Side-chain changes in a nanobody against a deazaflavin-dependent oxidoreductase

The target is a deazaflavin-dependent oxidoreductase of the nitroreductase family. The site addressed by the binder, a nanobody (VHH), brings together helices, loops and strand residues, and mixes hydrophobic side chains with charged groups and accessible backbone.

Target sequence: MSDFNDWNSKIIDEFRAKGGKGLAQFGDALLLLHHTGARSGVERVSPLAYFDDGDRLVIVASKGGAPQNPDWFYNLKAHPDTKIEVGTETRAVRAAEIAGDDYEQTWARVTAAMPGFADYQTKTTRRIPLVALHGVE

Starting nanobody sequence: EVQLVESGGGVVQPGGSLRLSCAASGFTLTNWSMSWVRQAPGKGPEWVSSILVYKNKILYADSVKGRFTISRDNSKNTLYLQMNSLRPEDTALYYCAKETFQGATSEYSSQGTLVTVSS

A model of the two together, with the target as the first chain:
């Protein structure tokens, strides 16, 4: 069995080489999230699937249905002004957790397009957060 | 518990055809993006094809375009790979994988099904 710990780095390299398109198992629906460690201050890059919600992009803090949110969720709460790579563009964004009625409506759209996130929700009692990425420039 | 069981491999001559199956249990296959990955002897894993749930997109590696067709049967919770015009370089252990939405990590079985293309 090959070492899958290298897959994240390989996906980032492929993303950048292909301009964020035609990616193996992700097609065009992947972005690279830059996020700053809430405690360490270390900058990180994470490839994430996203949902195109018109005037904003949405990322899902599912962590495969694990009982805890992914680190990037807390990193974005601490440092909400950051950047993403999408396609060939590096875009400055502000992250904001989606709440209230907006959450319910957005979750419905996200799970209609990507039903697996509803499956993840069945594996945990935490309400899986949705994070909006709004362009700032 | 997610389980993926591959079958349909075998020995075939160049130019021949095989149809691989991947029976899934523990999840609804059509809710997830699914992939075929292969590993030739002495090499690392090579992505072959995916069927994506988002926008219903189907993707192939350049090396298999026009020869392989990925599909699925919702009623049997089964993923397929129809392989035509097989070449010796297609010889590999073939795995199916359930794709996750949290980075590059995929879930796949450890078994696979062996395809040998030789004269």
């Amino acid at each position: 069995m090959s070492d899958f710990n290298d897959w994240n780095s390989k996906i980032i390299d492929e993303f950048r080489a292909k301009g964020g398109k035609g990616l193996a198992q992700f097609g065009d629906a992947l972005l690279l999230l830059h996020h700053t460690g809430a405690r360490s201050g270390v900058e990180r890059v994470s490839p994430l699937a996203y949902f195109d919600d018109g005037d904003r992009l949405v990322i899902v803090a599912s962590k495969g249905g694990a009982p805890q949110n992914p680190d990037w969720f807390y990193n974005l709460k601490a440092h909400p002004d950051t950047k993403i790579e999408v396609g060939t563009e590096t875009r400055a964004v502000r992250a904001a957790e989606i709440a209230g009625d907006d959450y319910e409506q957005t979750w419905a759209r996200v799970t209609a397009a990507m039903p697996g996130f509803a499956d993840y929700q069945t594996k945990t009692t935490r309400r899986i957060p949705l994070v909006a990425l709004h362009g700032v420039e | 518990e997610v389980q993926l069981v591959e079958s349909g491999g075998g020995v075939v001559q160049p130019g021949g055809s095989l149809r691989l199956s991947c029976a899934a249990s523990g999840f609804t296959l059509t809710n997830w993006s699914m992939s075929w990955v292969r590993q030739a002897p002495g090499k690392g894993p090579e992505w072959v094809s995916s069927i994506l749930v988002y926008k219903n997109k189907i993707l192939y590696a350049d090396s298999v375009k026009g020869r392989f067709t990925i599909s699925r049967d919702n009623s049997k919770n089964t993923l397929y790979l129809q392989m035509n015009s097989l070449r010796p370089e297609d010889t590999a252990l073939y795995y199916c994988a359930k794709e996750t939405f949290q980075g590059a990590t995929s879930e796949y079985s450890s078994q696979g099904t062996l395809v040998t293309v030789s004269s």

Residues are numbered sequentially along each chain, without an antibody numbering scheme. All structures and outcomes described here are computed predictions, plausible but untested by experiment. Each design is made from the best design so far and compared with it, beginning with the starting nanobody.

1. The first design changes binder Lys98 to Ser. The lysine lies near target Lys123, another positive charge. The change is predicted to be deleterious and is dropped. The nanobody can no longer be placed reliably on the target, so contacts cannot explain why removing an apparent repulsion hurts.

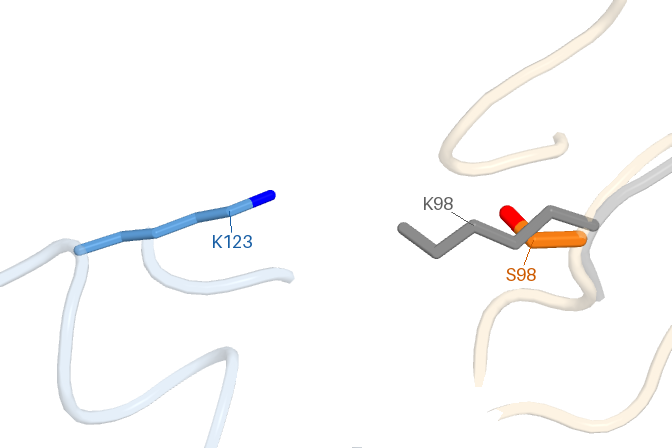
Binder Lys98 to Ser, with the old side chain in gray, the new one in orange and target Lys123 in blue. Each close-up shows one of several predicted models, with close polar atoms joined by dashes; the text follows the consensus of the predictions, so the two can differ.

2. Next comes binder Asn31 to His. The asparagine rests on target Pro115, hydrogen-bonds to Asp119 and shares a backbone hydrogen bond with Gly116. This design is far superior by the score and becomes the best design so far. Histidine keeps those interactions and also packs against target Asp119, suggesting that its ring adds contact surface while still serving as a polar partner.

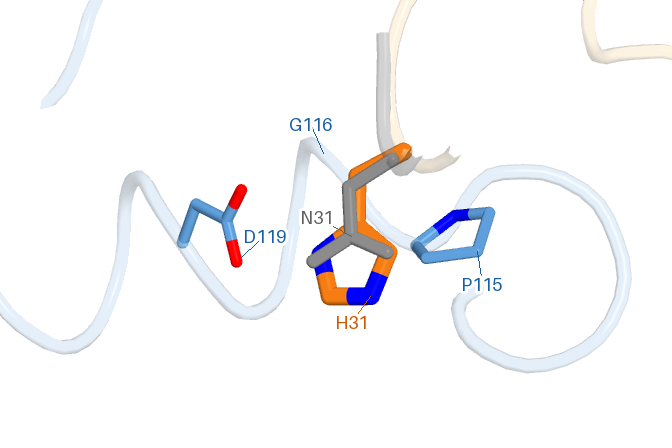
Binder Asn31 to His, with target Pro115, Gly116 and Asp119.

3. Binder Phe101 to Val replaces a ring that lies against target Ala49, Met114, Gly116, Phe117 and Tyr120, in a residue whose backbone also hydrogen-bonds to Ala49. The design underperforms in silico, and Phe101 stays. Valine reaches only target Phe117 and Tyr120, although binder Gln102 now touches Phe117 too. The short side chain probably leaves this largely hydrophobic patch underfilled.

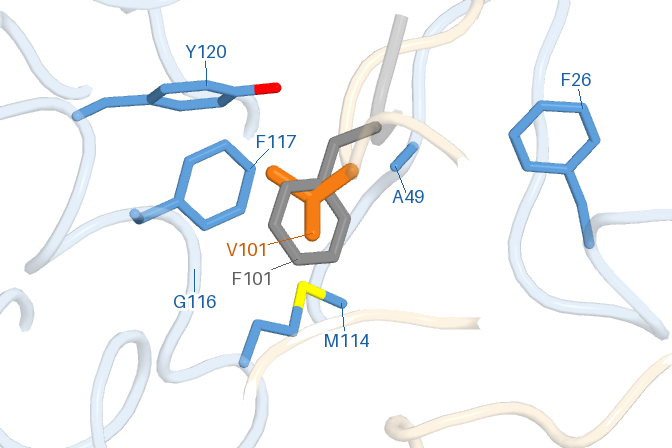
Binder Phe101 to Val, with target Ala49, Met114, Phe117 and Tyr120.

4. This design pairs binder His31 to Asn with Trp32 to Tyr. The histidine contacts target Pro115, Gly116 and Asp119, while the tryptophan covers Gly116, Asp119 and Tyr120 and hydrogen-bonds to Asp119. The pair is predicted to be strongly deleterious and is not kept. No dependable model of the complex emerges. Design 2 already shows that asparagine is much the poorer residue at position 31, so the tyrosine's own effect is unclear.

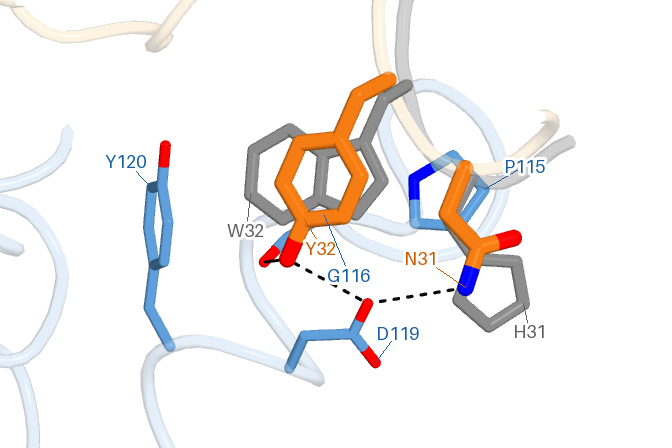
Binder His31 to Asn and Trp32 to Tyr, with target Pro115, Gly116, Asp119 and Tyr120.

5. Binder Phe101 to Gly removes the whole side chain from the patch around target Met114, Phe117 and Tyr120. This is expected to reduce affinity greatly, and the change is discarded. Glycine retains just the backbone hydrogen bond to target Ala49. Binder Ser50 and Tyr54 lose contact with target Ala24 and Ala29, respectively, while binder Trp47 gains target Gln25. A larger penalty than with valine fits a need for nonpolar bulk here.

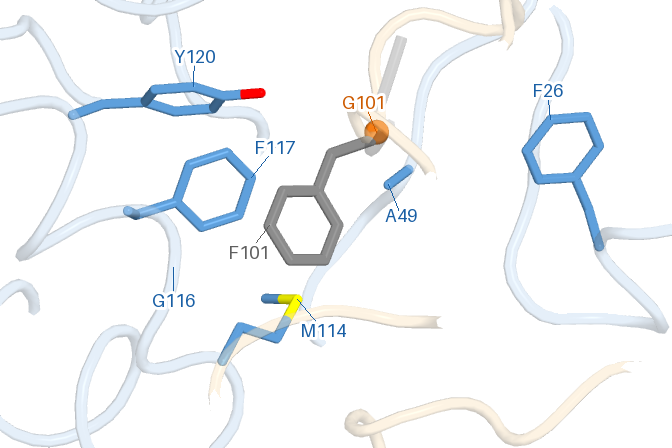
Binder Phe101 to Gly, with target Ala49, Met114, Phe117 and Tyr120.

6. Binder Trp32 to Glu and Phe101 to Met come together. Both original rings touch target Gly116 and Tyr120, with the tryptophan also bonding to Asp119 and the phenylalanine reaching Ala49, Met114 and Phe117. The result is inferior by the score, so neither change stays. Glutamate touches and hydrogen-bonds to target Tyr120 but sits near the negative Asp119, and methionine holds only Ala49 and Phe117. Other contacts shift as well. Charge repulsion and thinner packing may both contribute.

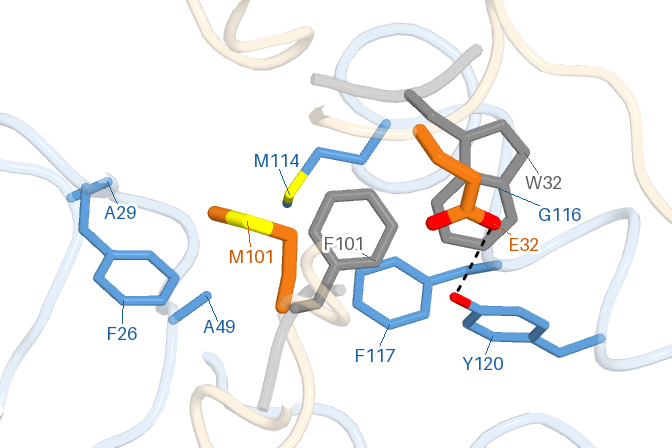
Binder Trp32 to Glu and Phe101 to Met, with target Ala49, Met114, Gly116, Phe117 and Tyr120.

7. Binder Val53 to Ala shortens a side chain that leans on target Pro115. In silico, the design underperforms by a wide margin, and valine is retained. Alanine only grazes target Ala113, and neighboring binder Tyr54 loses its packing with target Ala29 and its hydrogen bond to the Asp52 backbone. Valine may therefore help hold this binder loop in position.

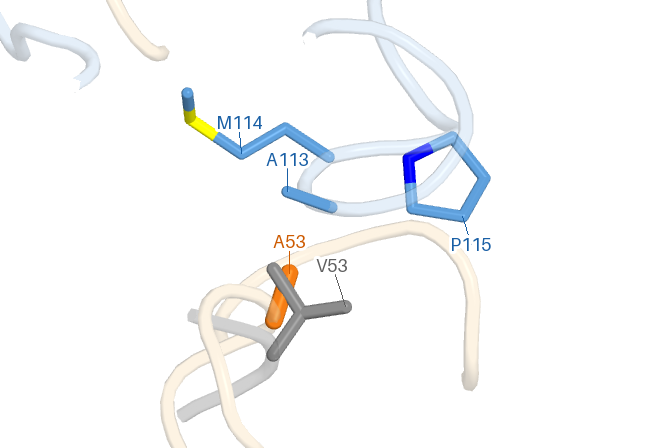
Binder Val53 to Ala, with target Ala113, Met114 and Pro115.

8. Binder Leu52 to Ile alters a residue that only skims the target loop from Ala24 to Gly27. The change is predicted to be strongly beneficial and joins His31 in the best design so far. Isoleucine settles against target Phe26 and Gly27, and binder Lys57 gains packing with target Asp28, although binder Val53 leaves target Pro115. Because leucine and isoleucine are the same size, the gain probably comes from shape, with branching nearer the backbone suiting this loop.

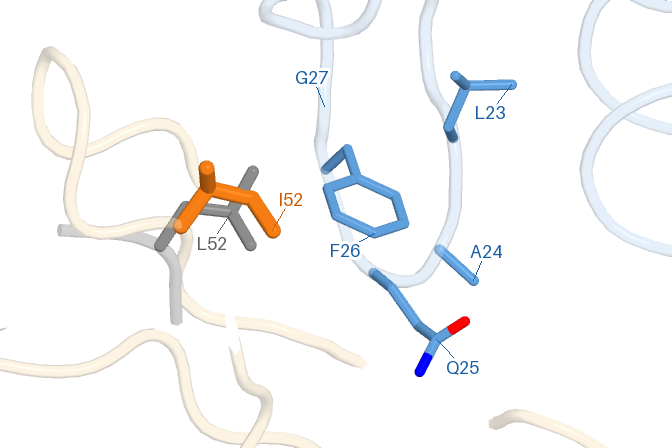
Binder Leu52 to Ile, with the target loop from Leu23 to Gly27.

9. The next design combines binder Ser33 to Asp with Ser50 to Gly. The former serine brushes target Gln25, and the latter hydrogen-bonds to the backbone of target Ala24. Together the changes are expected to reduce affinity, and both are left behind. Aspartate still hardly engages Gln25, and glycine makes no lasting contact. Binder Ile52, Lys57 and Glu99 also lose interactions along that target loop, which suggests a looser fit, though either change could be responsible.

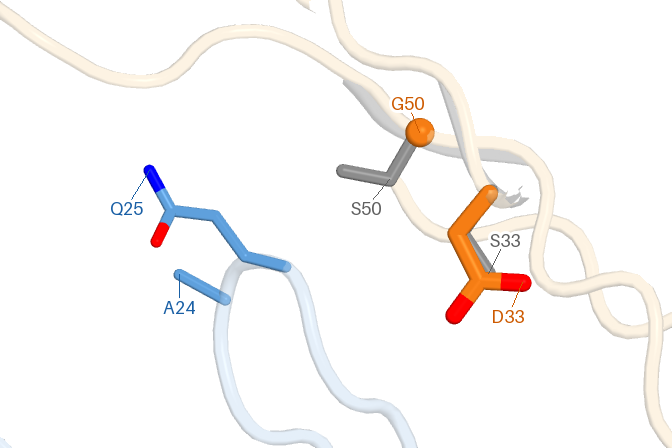
Binder Ser33 to Asp and Ser50 to Gly, with target Ala24 and Gln25.

10. Binder Phe101 to Val is now tested alongside Ile52. The ring still contacts target Ala49, Met114, Gly116, Phe117 and Tyr120. By the score, the design is inferior to the best design so far and is set aside. Valine again touches only target Phe117 and Tyr120, and binder Glu99 loses its hydrogen bond to target Gln25. Valine appears too short in either setting.

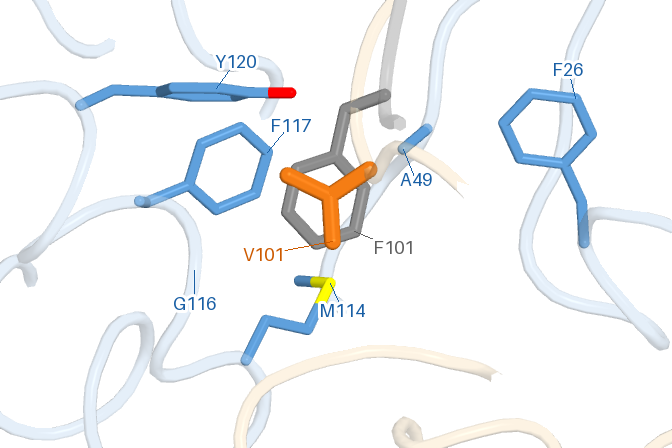
Binder Phe101 to Val, with target Phe26, Ala49, Met114, Phe117 and Tyr120.

11. Binder Val53 to Tyr enlarges a residue that now rests on target Met114. A large reduction in affinity is expected, so valine stays. Tyrosine also rests on Met114, and the contacts do not explain the result. Taken with the alanine variant, it suggests that this position tolerates only a narrow range of size and shape.

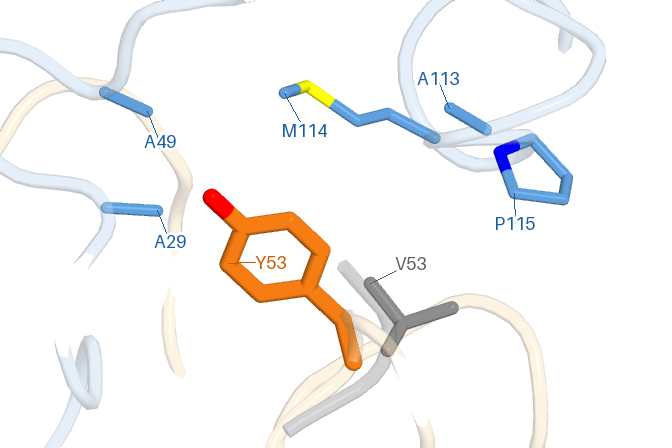
Binder Val53 to Tyr, with target Ala29, Ala49, Ala113, Met114 and Pro115.

12. Binder Ser50 to Leu and Val53 to Leu replace, respectively, the hydroxyl bonded to the target Ala24 backbone and the side chain touching target Met114. This design heavily underperforms in silico and is dropped. Its position on the target is too uncertain for contacts to be read. Crowding is possible at either site, but neither change is tested alone.

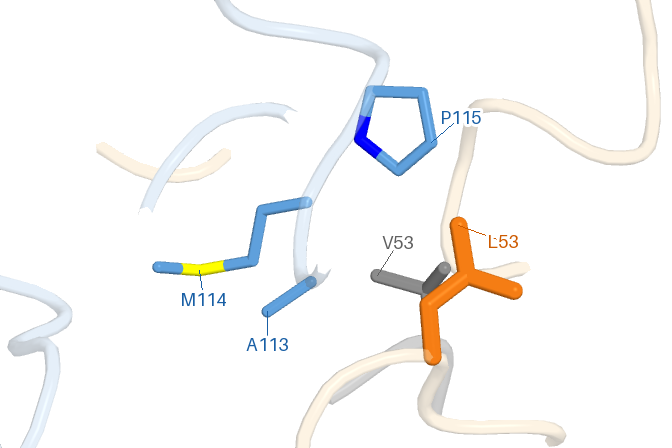
Binder Val53 to Leu, with target Ala113, Met114 and Pro115.

13. Binder Ile52 to Gly takes away the side chain lying against target Phe26 and Gly27. The design is far inferior by the score, and Ile52 remains. Glycine has no persistent contact with the target. Binder Lys55 gains packing with target Ala29 and a salt bridge to target Asp52, but these apparently cannot replace the hydrophobic fit of isoleucine.

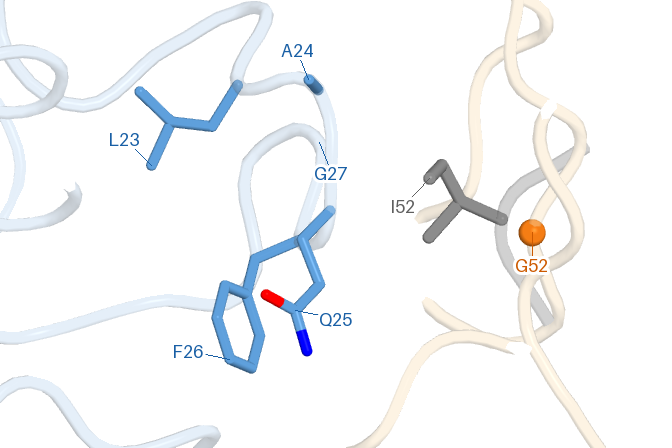
Binder Ile52 to Gly, with the target loop from Leu23 to Gly27.

14. Binder Glu99 to Asn shortens and neutralizes a residue that both touches and hydrogen-bonds to target Gln25. The change is predicted to be neutral, and the best design so far keeps glutamate. Asparagine preserves the packing without the hydrogen bond, while binder Lys98 comes near the like-charged target Lys123. That hydrogen bond seems to contribute little overall.

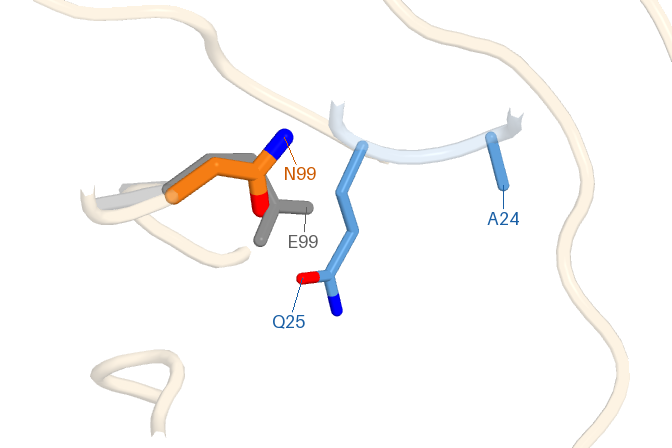
Binder Glu99 to Asn, with target Ala24 and Gln25.

15. Binder Phe101 to Leu is paired with Thr105 to Lys. The phenylalanine occupies the patch formed by target Ala49, Met114, Gly116, Phe117 and Tyr120, whereas the threonine has no stable target partner. The pair is expected to enhance affinity, and both changes enter the best design so far. Leucine keeps all of that packing except Ala49 and adds a backbone hydrogen bond with target Tyr120. Lysine lies against target Trp7. Binder Ala104 gains backbone hydrogen bonds with target Trp7 and Gln25, while binder Ser106 loses its bond to Gln25. Leucine plausibly has the reach that valine lacks, and lysine's long chain suits an aromatic face, but the credit cannot be divided.

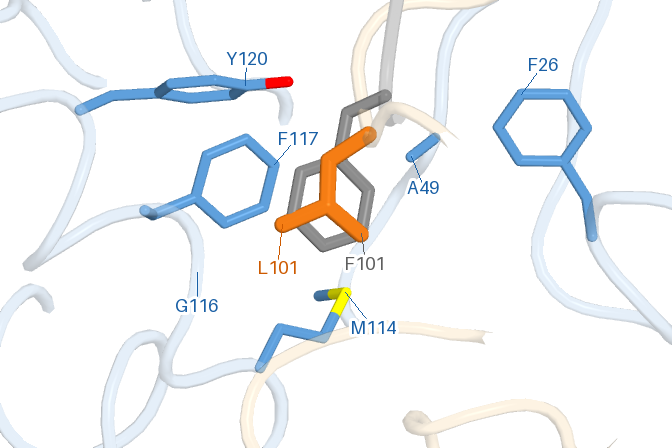
Binder Phe101 to Leu, with target Ala49, Met114, Gly116, Phe117 and Tyr120.

16. Binder Tyr54 to Pro replaces a side chain that contacts target Ala29, Phe51, Ala113 and Met114 and hydrogen-bonds to the Asp52 backbone. The change is predicted to be deleterious and is not carried forward. Proline keeps target Ala29, Ala113 and Met114 but loses Phe51 and the hydrogen bond. Its short reach and lack of a hydroxyl are likely causes, and it may also constrain the loop.

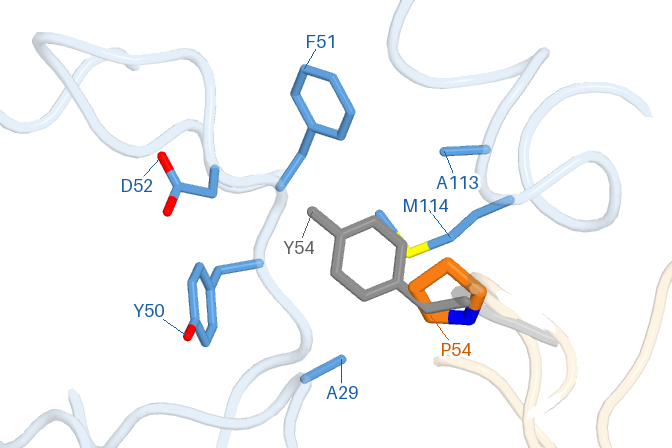
Binder Tyr54 to Pro, with target Ala29, Phe51, Asp52, Ala113 and Met114.

17. Binder Trp32 to Ser exchanges the ring system that spans target Gly116, Asp119 and Tyr120, and hydrogen-bonds to Asp119, for a small polar group. The design underperforms severely in silico, so tryptophan is kept. Serine finds no steady partner. Binder Leu101 also loses target Met114, and binder Ala104 loses its bond with target Trp7. The tryptophan probably supports the surrounding interface as well as making its own contacts.

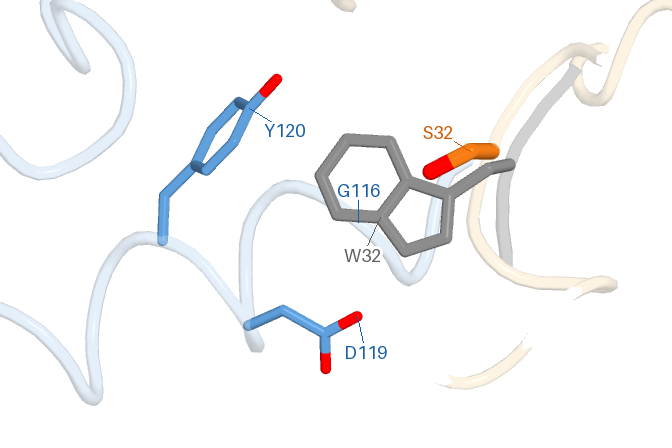
Binder Trp32 to Ser, with target Gly116, Asp119 and Tyr120.

18. Binder His31 to Glu changes the residue that packs against target Pro115 and Asp119 and hydrogen-bonds with Gly116 and Asp119. Affinity is expected to fall, and histidine stays. Glutamate retains only the Pro115 contact, and binder Trp32 loses its hydrogen bond to target Asp119. A negative side chain is probably a poor neighbor for that aspartate.

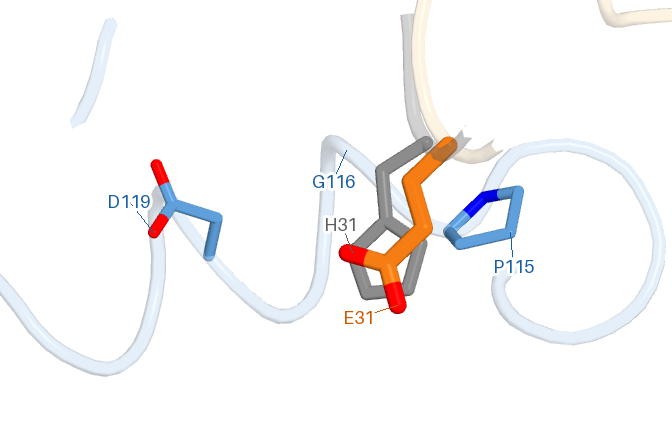
Binder His31 to Glu, with target Pro115, Gly116 and Asp119.

The best design overall is design 15, which carries binder Asn31 to His, Leu52 to Ile, Phe101 to Leu and Thr105 to Lys. It is far superior to the starting nanobody by the score, and its interface is predicted with confidence.

Final nanobody sequence: EVQLVESGGGVVQPGGSLRLSCAASGFTLTHWSMSWVRQAPGKGPEWVSSIIVYKNKILYADSVKGRFTISRDNSKNTLYLQMNSLRPEDTALYYCAKETLQGAKSEYSSQGTLVTVSS

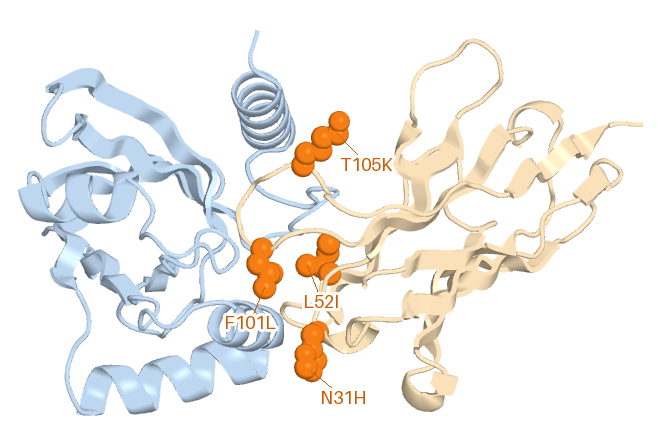
The whole final complex, with the target in pale blue, the binder in pale orange and the side chains that differ from the start as orange spheres.

Against the target helix that carries Pro115, Asp119 and Tyr120, the predictions favor rings that can both pack and hydrogen-bond: histidine at binder position 31 and tryptophan at 32. The patch around target Met114 and Phe117 is best served by a sizable hydrophobic residue at binder position 101. Phenylalanine does well there, and leucine does better when paired with binder Lys105 against target Trp7.

Along the target loop from Ala24 to Ala29, the predictions favor isoleucine at binder position 52 and, less certainly, a hydrogen-bonding serine at 50. They also favor a compact, branched valine at binder position 53, beside a tyrosine at 54 that reaches target Phe51 and the Asp52 backbone. Binder position 99 accepts glutamate or asparagine, while lysine is preferred to serine at 98 despite the nearby positive charge. The modelled results argue against acidic side chains near target Asp119, very small residues at binder positions 32, 52 and 101, valine at 101, proline at 54, and either shrinking or enlarging binder Val53.